# Changing a nanobody against a rhodanese-related sulfurtransferase

Target, a rhodanese-related sulfurtransferase from Planctomycetia: MPDSLDRLQQWYQSHCNGQWEHSNGVSIETLDNPGWSLRIDLSGTEYSGRKLDRIDNGISSAKRTWTARWIENDQFCAAGGPSTLPSLIESFFEWADSQ

Starting nanobody binder, numbered sequentially along its chain: QVQLVESGGGLVQAGDSLRLSCAASGRTFSRYSMGWFRQALGKEREFVAVINPSGSRAYYTDSVKGRFTISRDNAKNTVYLQMNSLKPEDTAVYYCARIPGFFSADDSIILFVQYWGQGTQVTVSS

Backbone model:
């Protein structure tokens, strides 16, 4: 069973070419509410210029499993409650696989 | 450890102006969005304004558009809220907030806050 973290590591590694990784990358940080934020830079990748309007789950109730994801400024952006980090990572690959 | 310290609050009369400041500690201030929120007595904390990392784009709640201006000085690690034409309805504790460099500028933005300041009281008498 592929681990979402391992898949993200492999995606990052496959895009490192001596140039891309000096201005681009992946960020995972915590939120006060509590939760996670995830940013994946798409500029200079096969996904540059792609669009994704925001998709929310559970956000109006502020439950600990809420999620949101979208693309802006050539970045895949996602956030969610404290139990959602694997799901946020998986949501990137579900989107990317459908492209 | 990130710390956010607001200043500039006070007691003023309707129609007056105030400028709030928020000094941020820590590295990489210029990578983050910054926001102002407020909480009136007996109410939930609400979004007021947010500014993106470069300072090139700002968003405001409808009730403050045209009266409040958010700005930032990345060299000084400081974000500002210029509040003009103040109304009694603006009375609240105002909180500075750090937000990821991305955000959704709607009612859910509060969920994206990473760190809060301690708050500064603004009181507008009629």
């Amino acid at each position: 069973m592929p681990d979402s973290l391992d898949r993200l590591q492999q995606w990052y590694q496959s895009h490192c070419n001596g140039q891309w990784e000096h201005s681009n990358g992946v960020s995972i940080e915590t939120l006060d509410n509590p939760g996670w934020s995830l940013r994946i830079d798409l500029s200079g990748t096969e996904y540059s210029g792609r669009k994704l309007d925001r998709i929310d789950n559970g956000i109006s109730s502020a439950k600990r499993t809420w999620t949101a994801r979208w693309i802006e400024n050539d970045q895949f952006c996602a956030a969610g409650g404290p139990s959602t980090l694997p799901s946020l990572i998986e949501s990137f690959f579900e989107w990317a696989d459908s492209q | 450890q990130v710390q956010l310290v607001e200043s500039g609050g006070g007691l003023v009369q309707a129609g007056d102006s105030l400028r709030l400041s928020c000094a941020a500690s820590g590295r990489t201030f210029s990578r983050y969005s910054m926001g102002w929120f407020r909480q009136a007595l007996g109410k939930e904390r609400e979004f007021v304004a947010v500014i993106n990392p470069s300072g090139s784009r700002a968003y405001y709640t409808d009730s403050v558009k045209g009266r409040f201006t958010i700005s930032r000085d990345n060299a000084k690690n400081t974000v500002y809220l210029q509040m003009n034409s103040l109304k009694p309805e603006d009375t609240a504790v105002y909180y500075c907030a750090r937000i990821p460099g991305f955000f959704s500028a709607d009612d859910s933005i509060i969920l994206f806050v990473q760190y809060w300041g301690q708050g500064t009281q603004v009181t507008v008498s009629s």

All structures and binding effects here were computed, not measured.

## 1. D106Y

Binder D106, in CDR3, formed a salt bridge with target R54. With D106Y, the complex was predicted to form about as readily, so the starting design remained the baseline. Tyrosine found no lasting partner, but binder F103 and S104 gained hydrogen bonds to target E72, perhaps offsetting the lost bridge.

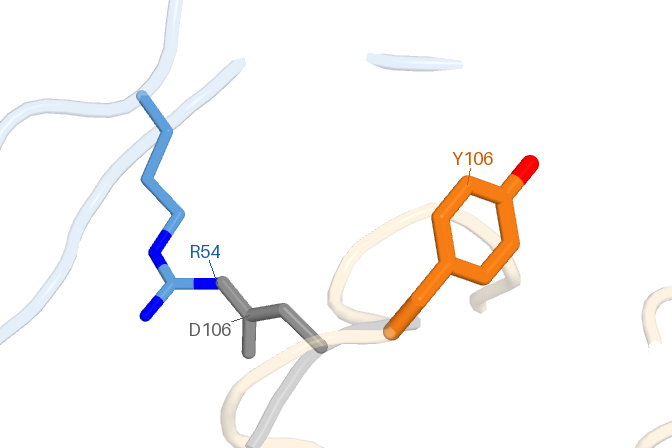
D106Y beside target R54, with the old side chain gray, the new one orange and target residues blue. The close-ups each come from a single predicted structure, whose polar contacts are dashed; the text counts only contacts that most of the models share.

## 2. L111G

Binder L111, in CDR3, rested against target I59 and W66. The L111G variant showed far poorer predicted binding and was dropped. It could not be placed reliably on the target, probably because glycine left this hydrophobic patch uncovered and loosened the loop.

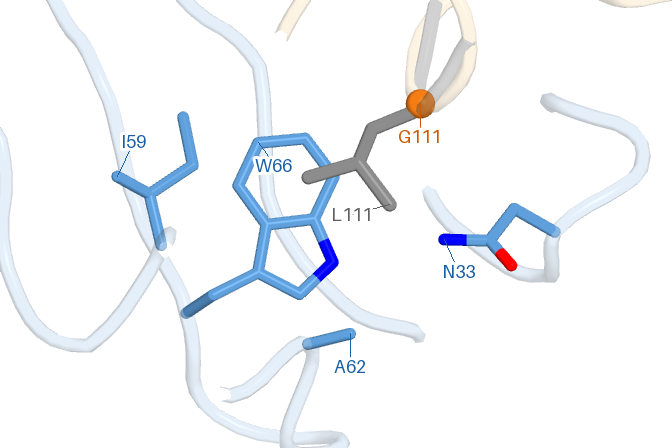
L111G, laid onto the earlier design's pose, with target I59 and W66.

## 3. P100F+L111Y

In CDR3, binder P100 touched target L31, while L111 lay against target I59 and W66. The predicted effect of P100F+L111Y on affinity was beneficial, and this became the baseline. The binder shifted, setting F100 against target S37, L38, R39, W70, C77, A78 and A79, while Y111 only grazed target N33. A broad ring plausibly covered these strands better than proline, though this variant could not separate the changes.

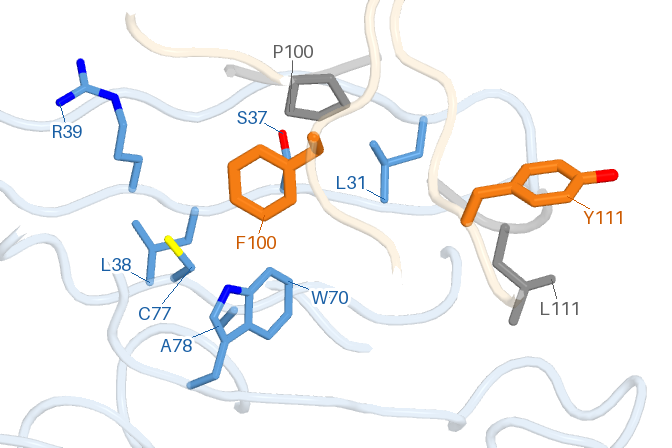
P100F+L111Y with target L31, S37, R39, W70 and C77.

## 4. Y32L+F103M

Binder Y32, in CDR1, brushed target S27, E29 and R39; F103, in CDR3, leaned on target R54 and W70. After Y32L+F103M, predicted affinity decreased, and the baseline stood. L32 had no steady partner, and M103 touched target R54 and I59 but not W70. Losing either aromatic ring could have been responsible.

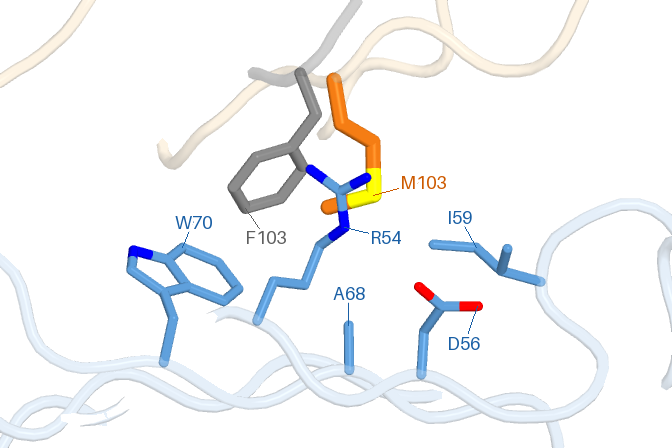
F103M with target R54, I59 and W70.

## 5. F100Y+S104T

Binder F100 covered the target strands around R39, W70 and C77, and S104, in CDR3, only skimmed target R54. For binding, F100Y+S104T was predicted to be strongly detrimental and was discarded. No dependable arrangement of the complex emerged, so contacts could not show whether the added hydroxyl or the branched threonine was at fault.

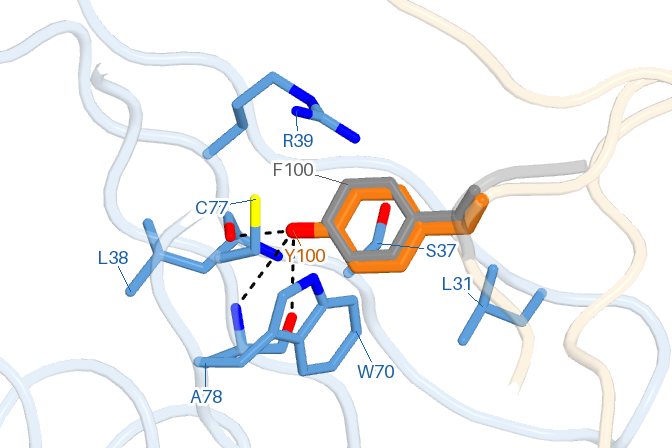
F100Y with target S37, R39, W70 and C77.

## 6. Y32F+Y111W

Binder Y32 lightly touched target S27, E29 and R39, and Y111 lightly touched target N33. The computed effect of Y32F+Y111W on binding was unfavorable, leaving the baseline in place. F32 grazed only target R39, while W111 made a backbone hydrogen bond with target N33. The missing hydroxyl or the bulkier indole may have hurt, but the contacts did not settle which.

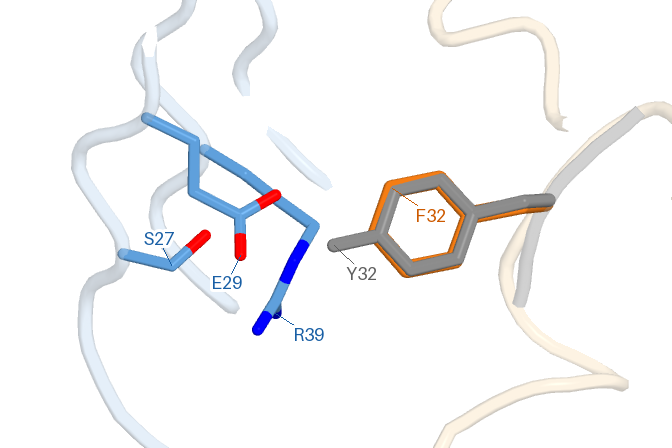
Y32F with target S27, E29 and R39.

## 7. F100G

Binder F100 spanned target S37 to R39, W70 and C77 to A79. With F100G, the complex was predicted to form far less readily, and phenylalanine stayed. Glycine offered just a backbone hydrogen bond to target R39, apparently a poor substitute for the surface the ring had buried.

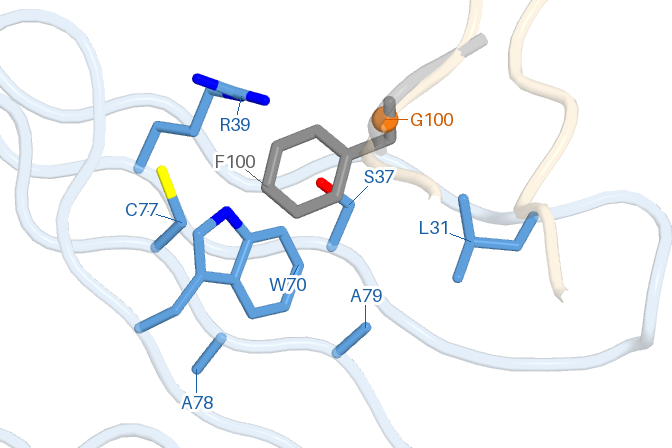
F100G with target S37, R39, W70, C77 and A79.

## 8. S104P

Binder S104 made only glancing contact with target R54. The S104P variant showed better predicted binding and became the baseline. Proline itself had no steady target contact, but hydrogen bonds appeared from binder Y32 to target E29, the binder F102 backbone to target E72, and binder S108 to target R54. Proline restricts backbone rotation, so it may have held CDR3 in a shape that suited the target.

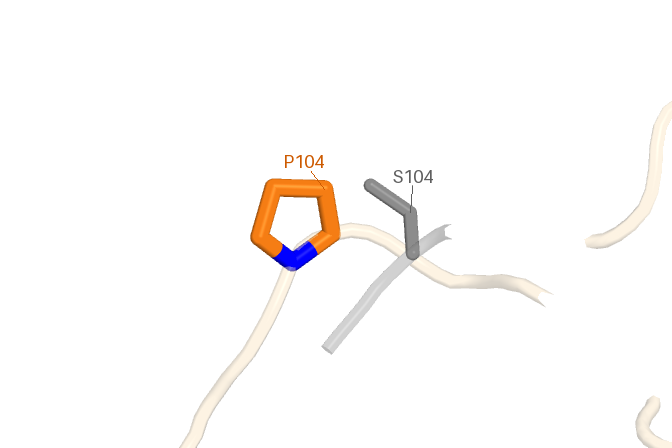
S104P, with no target residue close enough to be drawn.

## 9. V113K

Binder V113, in CDR3, shared a backbone-to-backbone hydrogen bond with target D32. The predicted effect of V113K on affinity was strongly detrimental, so valine was retained. Lysine preserved that bond and added contacts with target D32 and N33, but binder F102 and S108 lost their hydrogen bonds, and Y111 left target I59. The branched valine may have supported the loop's shape, which would explain why a positive charge near an aspartate was not enough.

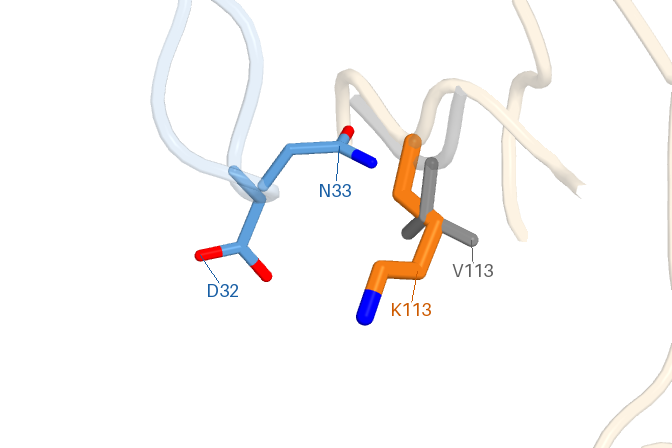
V113K with target D32 and N33.

## 10. Y111R

In this baseline, binder Y111 lay against target I59 and W66. Following Y111R, predicted affinity was roughly maintained, and tyrosine stayed. Arginine touched the same residues plus target N33, and hydrogen-bonded to the target backbone at I59 and A62. Its long hydrocarbon stem probably stood in for the ring.

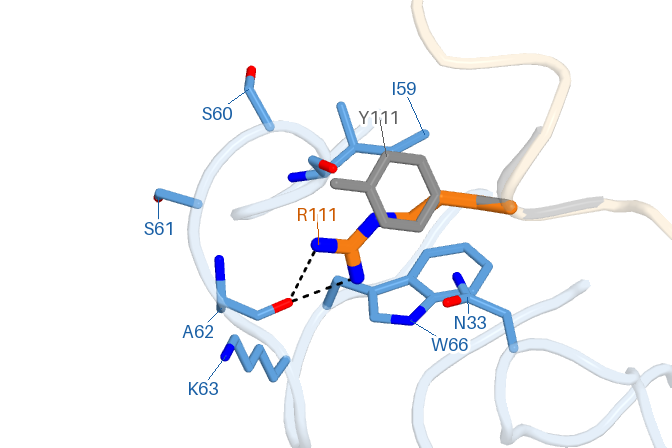
Y111R with target N33, I59, A62 and W66.

## 11. Y111L

Y111L restored the starting residue where binder Y111 met target I59 and W66. For binding, it was predicted to be about neutral, and the baseline was unchanged. Leucine covered target N33, I59 and W66, so this position seemed to need nonpolar bulk more than a ring. The result also pointed to P100F as the likelier source of the gain in variant 3.

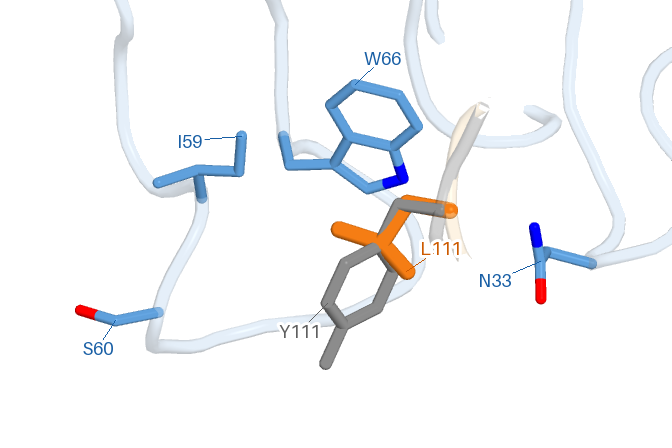
Y111L with target N33, I59 and W66.

## 12. F112V

Binder F112, in CDR3, nestled among target R54, I59, W66, A68, W70 and A79. The computed effect of F112V on binding was strongly unfavorable, and it was set aside. The model found no trustworthy placement for the binder. Valine is hydrophobic too, but was probably too short to span this site.

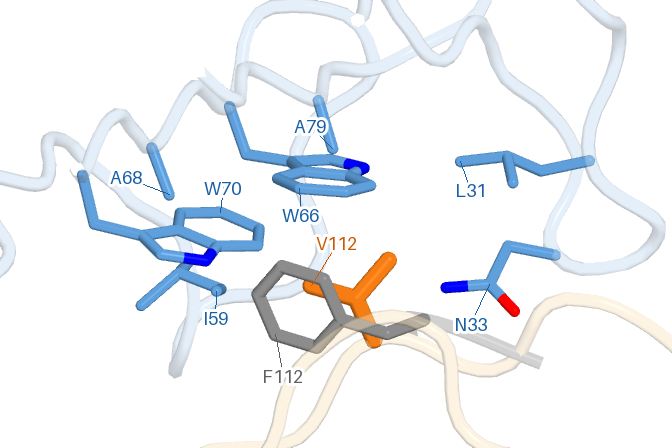
F112V with target I59, W66, A68, W70 and A79.

## 13. F100Y

Binder F100 now sat against target S37, R39, W70, C77 and A79. With F100Y alone, the complex was predicted to form far less readily, so the baseline held. Tyrosine kept those contacts and even hydrogen-bonded to the target L38 backbone. The contacts did not explain the size of the loss, though burying a hydroxyl in a snug site may have cost more than the bond repaid.

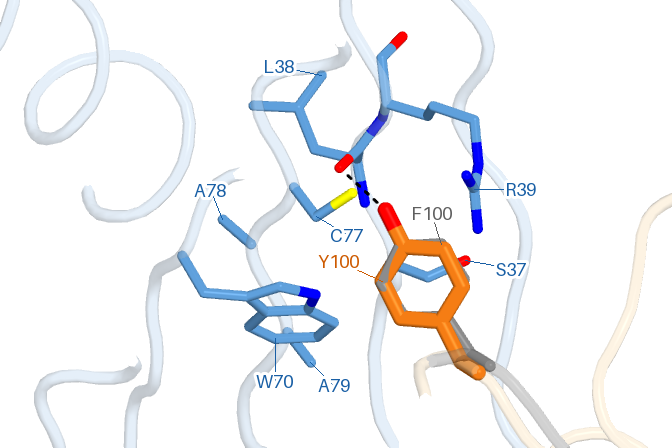
F100Y with target S37, L38, R39, W70 and C77.

## 14. Y32M+F100G

Binder Y32 hydrogen-bonded to target E29, and F100 covered the strands around target W70. The Y32M+F100G variant showed far poorer predicted binding and was not kept. M32 rested on target R39 without the E29 bond, and G100 again made only a backbone hydrogen bond to R39. F100G had been very costly alone, so methionine's share was unclear.

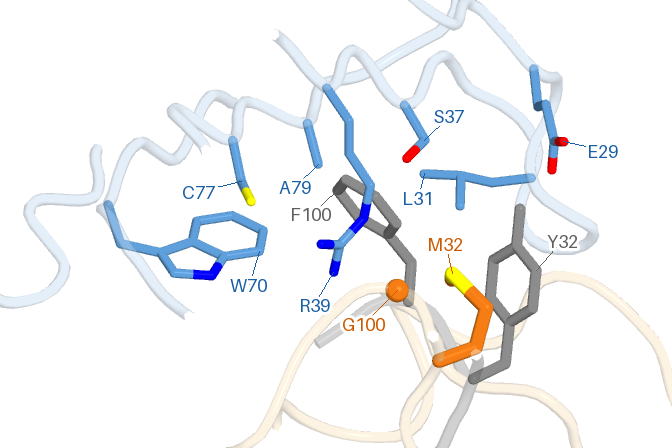
Y32M+F100G with target E29, R39, W70 and C77.

## 15. G101N+F103D

In CDR3, binder G101 skimmed target W70 and E72, while F103 pressed against target R54 and W70. The predicted effect of G101N+F103D on affinity was strongly detrimental, and the baseline remained. N101 contacted target W70, but D103 only grazed target R54, forming no salt bridge. Binder Y32 and F102 also lost their hydrogen bonds. Removing the ring, or the glycine's backbone freedom, could have unsettled the loop.

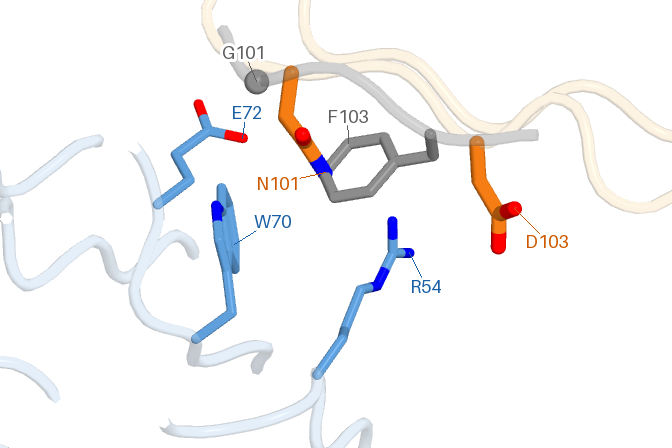
G101N+F103D with target R54, W70 and E72.

## 16. F100I

Binder F100 contacted target S37, R39, W70, C77 and A79. After F100I, predicted affinity decreased sharply, and phenylalanine stayed. Isoleucine reached only target S37 and W70, and the hydrogen bonds gained with S104P disappeared. Taken with glycine and tyrosine, this suggested a site needing a broad, flat, wholly nonpolar side chain.

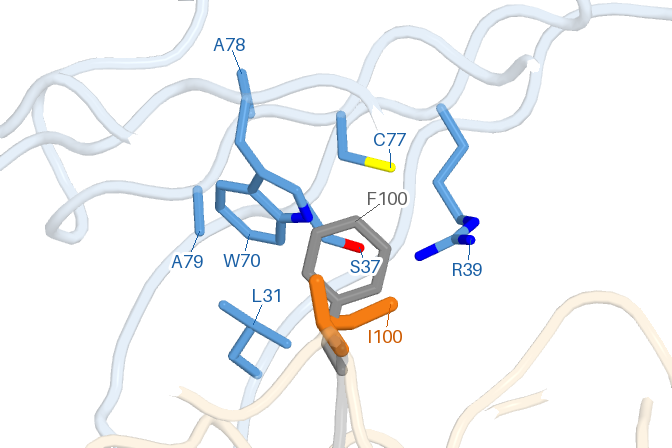
F100I with target S37, R39, W70, C77 and A79.

## 17. Q114H

Binder Q114, in CDR3, hydrogen-bonded to target E29. For binding, Q114H was predicted to be beneficial, and it was carried forward. Histidine lay against target L31 and hydrogen-bonded to target S37, while binder R31 gained a salt bridge with target D41. A small polar ring probably suited a spot where a nonpolar side chain and a hydroxyl sat together.

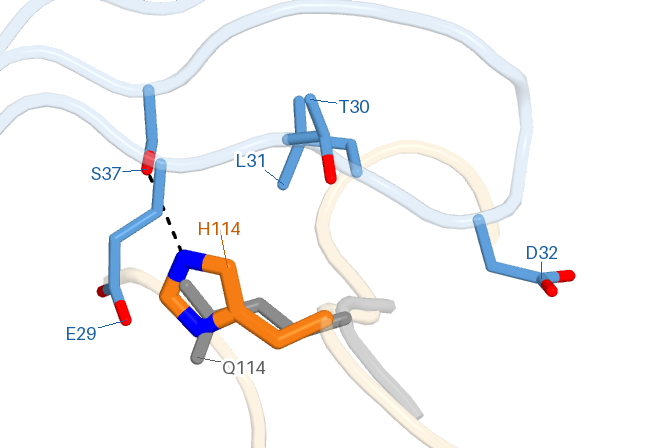
Q114H with target E29, L31 and S37.

## What this target wants from a binder

The best design carried P100F+S104P+L111Y+Q114H. It was predicted to bind far better than the starting nanobody, with a confidently modelled interface.

Final sequence: QVQLVESGGGLVQAGDSLRLSCAASGRTFSRYSMGWFRQALGKEREFVAVINPSGSRAYYTDSVKGRFTISRDNAKNTVYLQMNSLKPEDTAVYYCARIFGFFPADDSIIYFVHYWGQGTQVTVSS

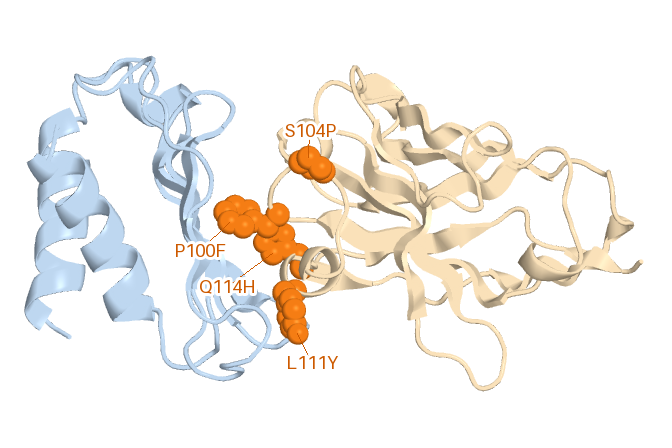
The final complex, with the target pale blue, the binder pale orange and side chains that differ from the start as orange spheres.

The predictions favored an interface carried by CDR3, with phenylalanine at binder 100, against target S37, R39, W70, C77 and A79, and at binder 112, among target I59, W66, A68 and W70. Binder 111 accepted leucine, tyrosine or arginine over target I59 and W66. Binder F103 and Y32 seemed worth keeping, though neither was changed alone.

Around that core, the predictions favored proline at binder 104 and valine at 113, probably for loop shape, and histidine at 114 beside target L31 and S37. Polar contacts completed the modelled interface, including binder R31 with target D41, binder Y32 and R98 with target E29, and binder V113 and W116 with target D32.

The predictions argued against shrinking binder F100 or F112, adding a hydroxyl at 100, and placing glycine at 111 or lysine at 113. An extra hydrogen bond did not by itself mean better predicted binding.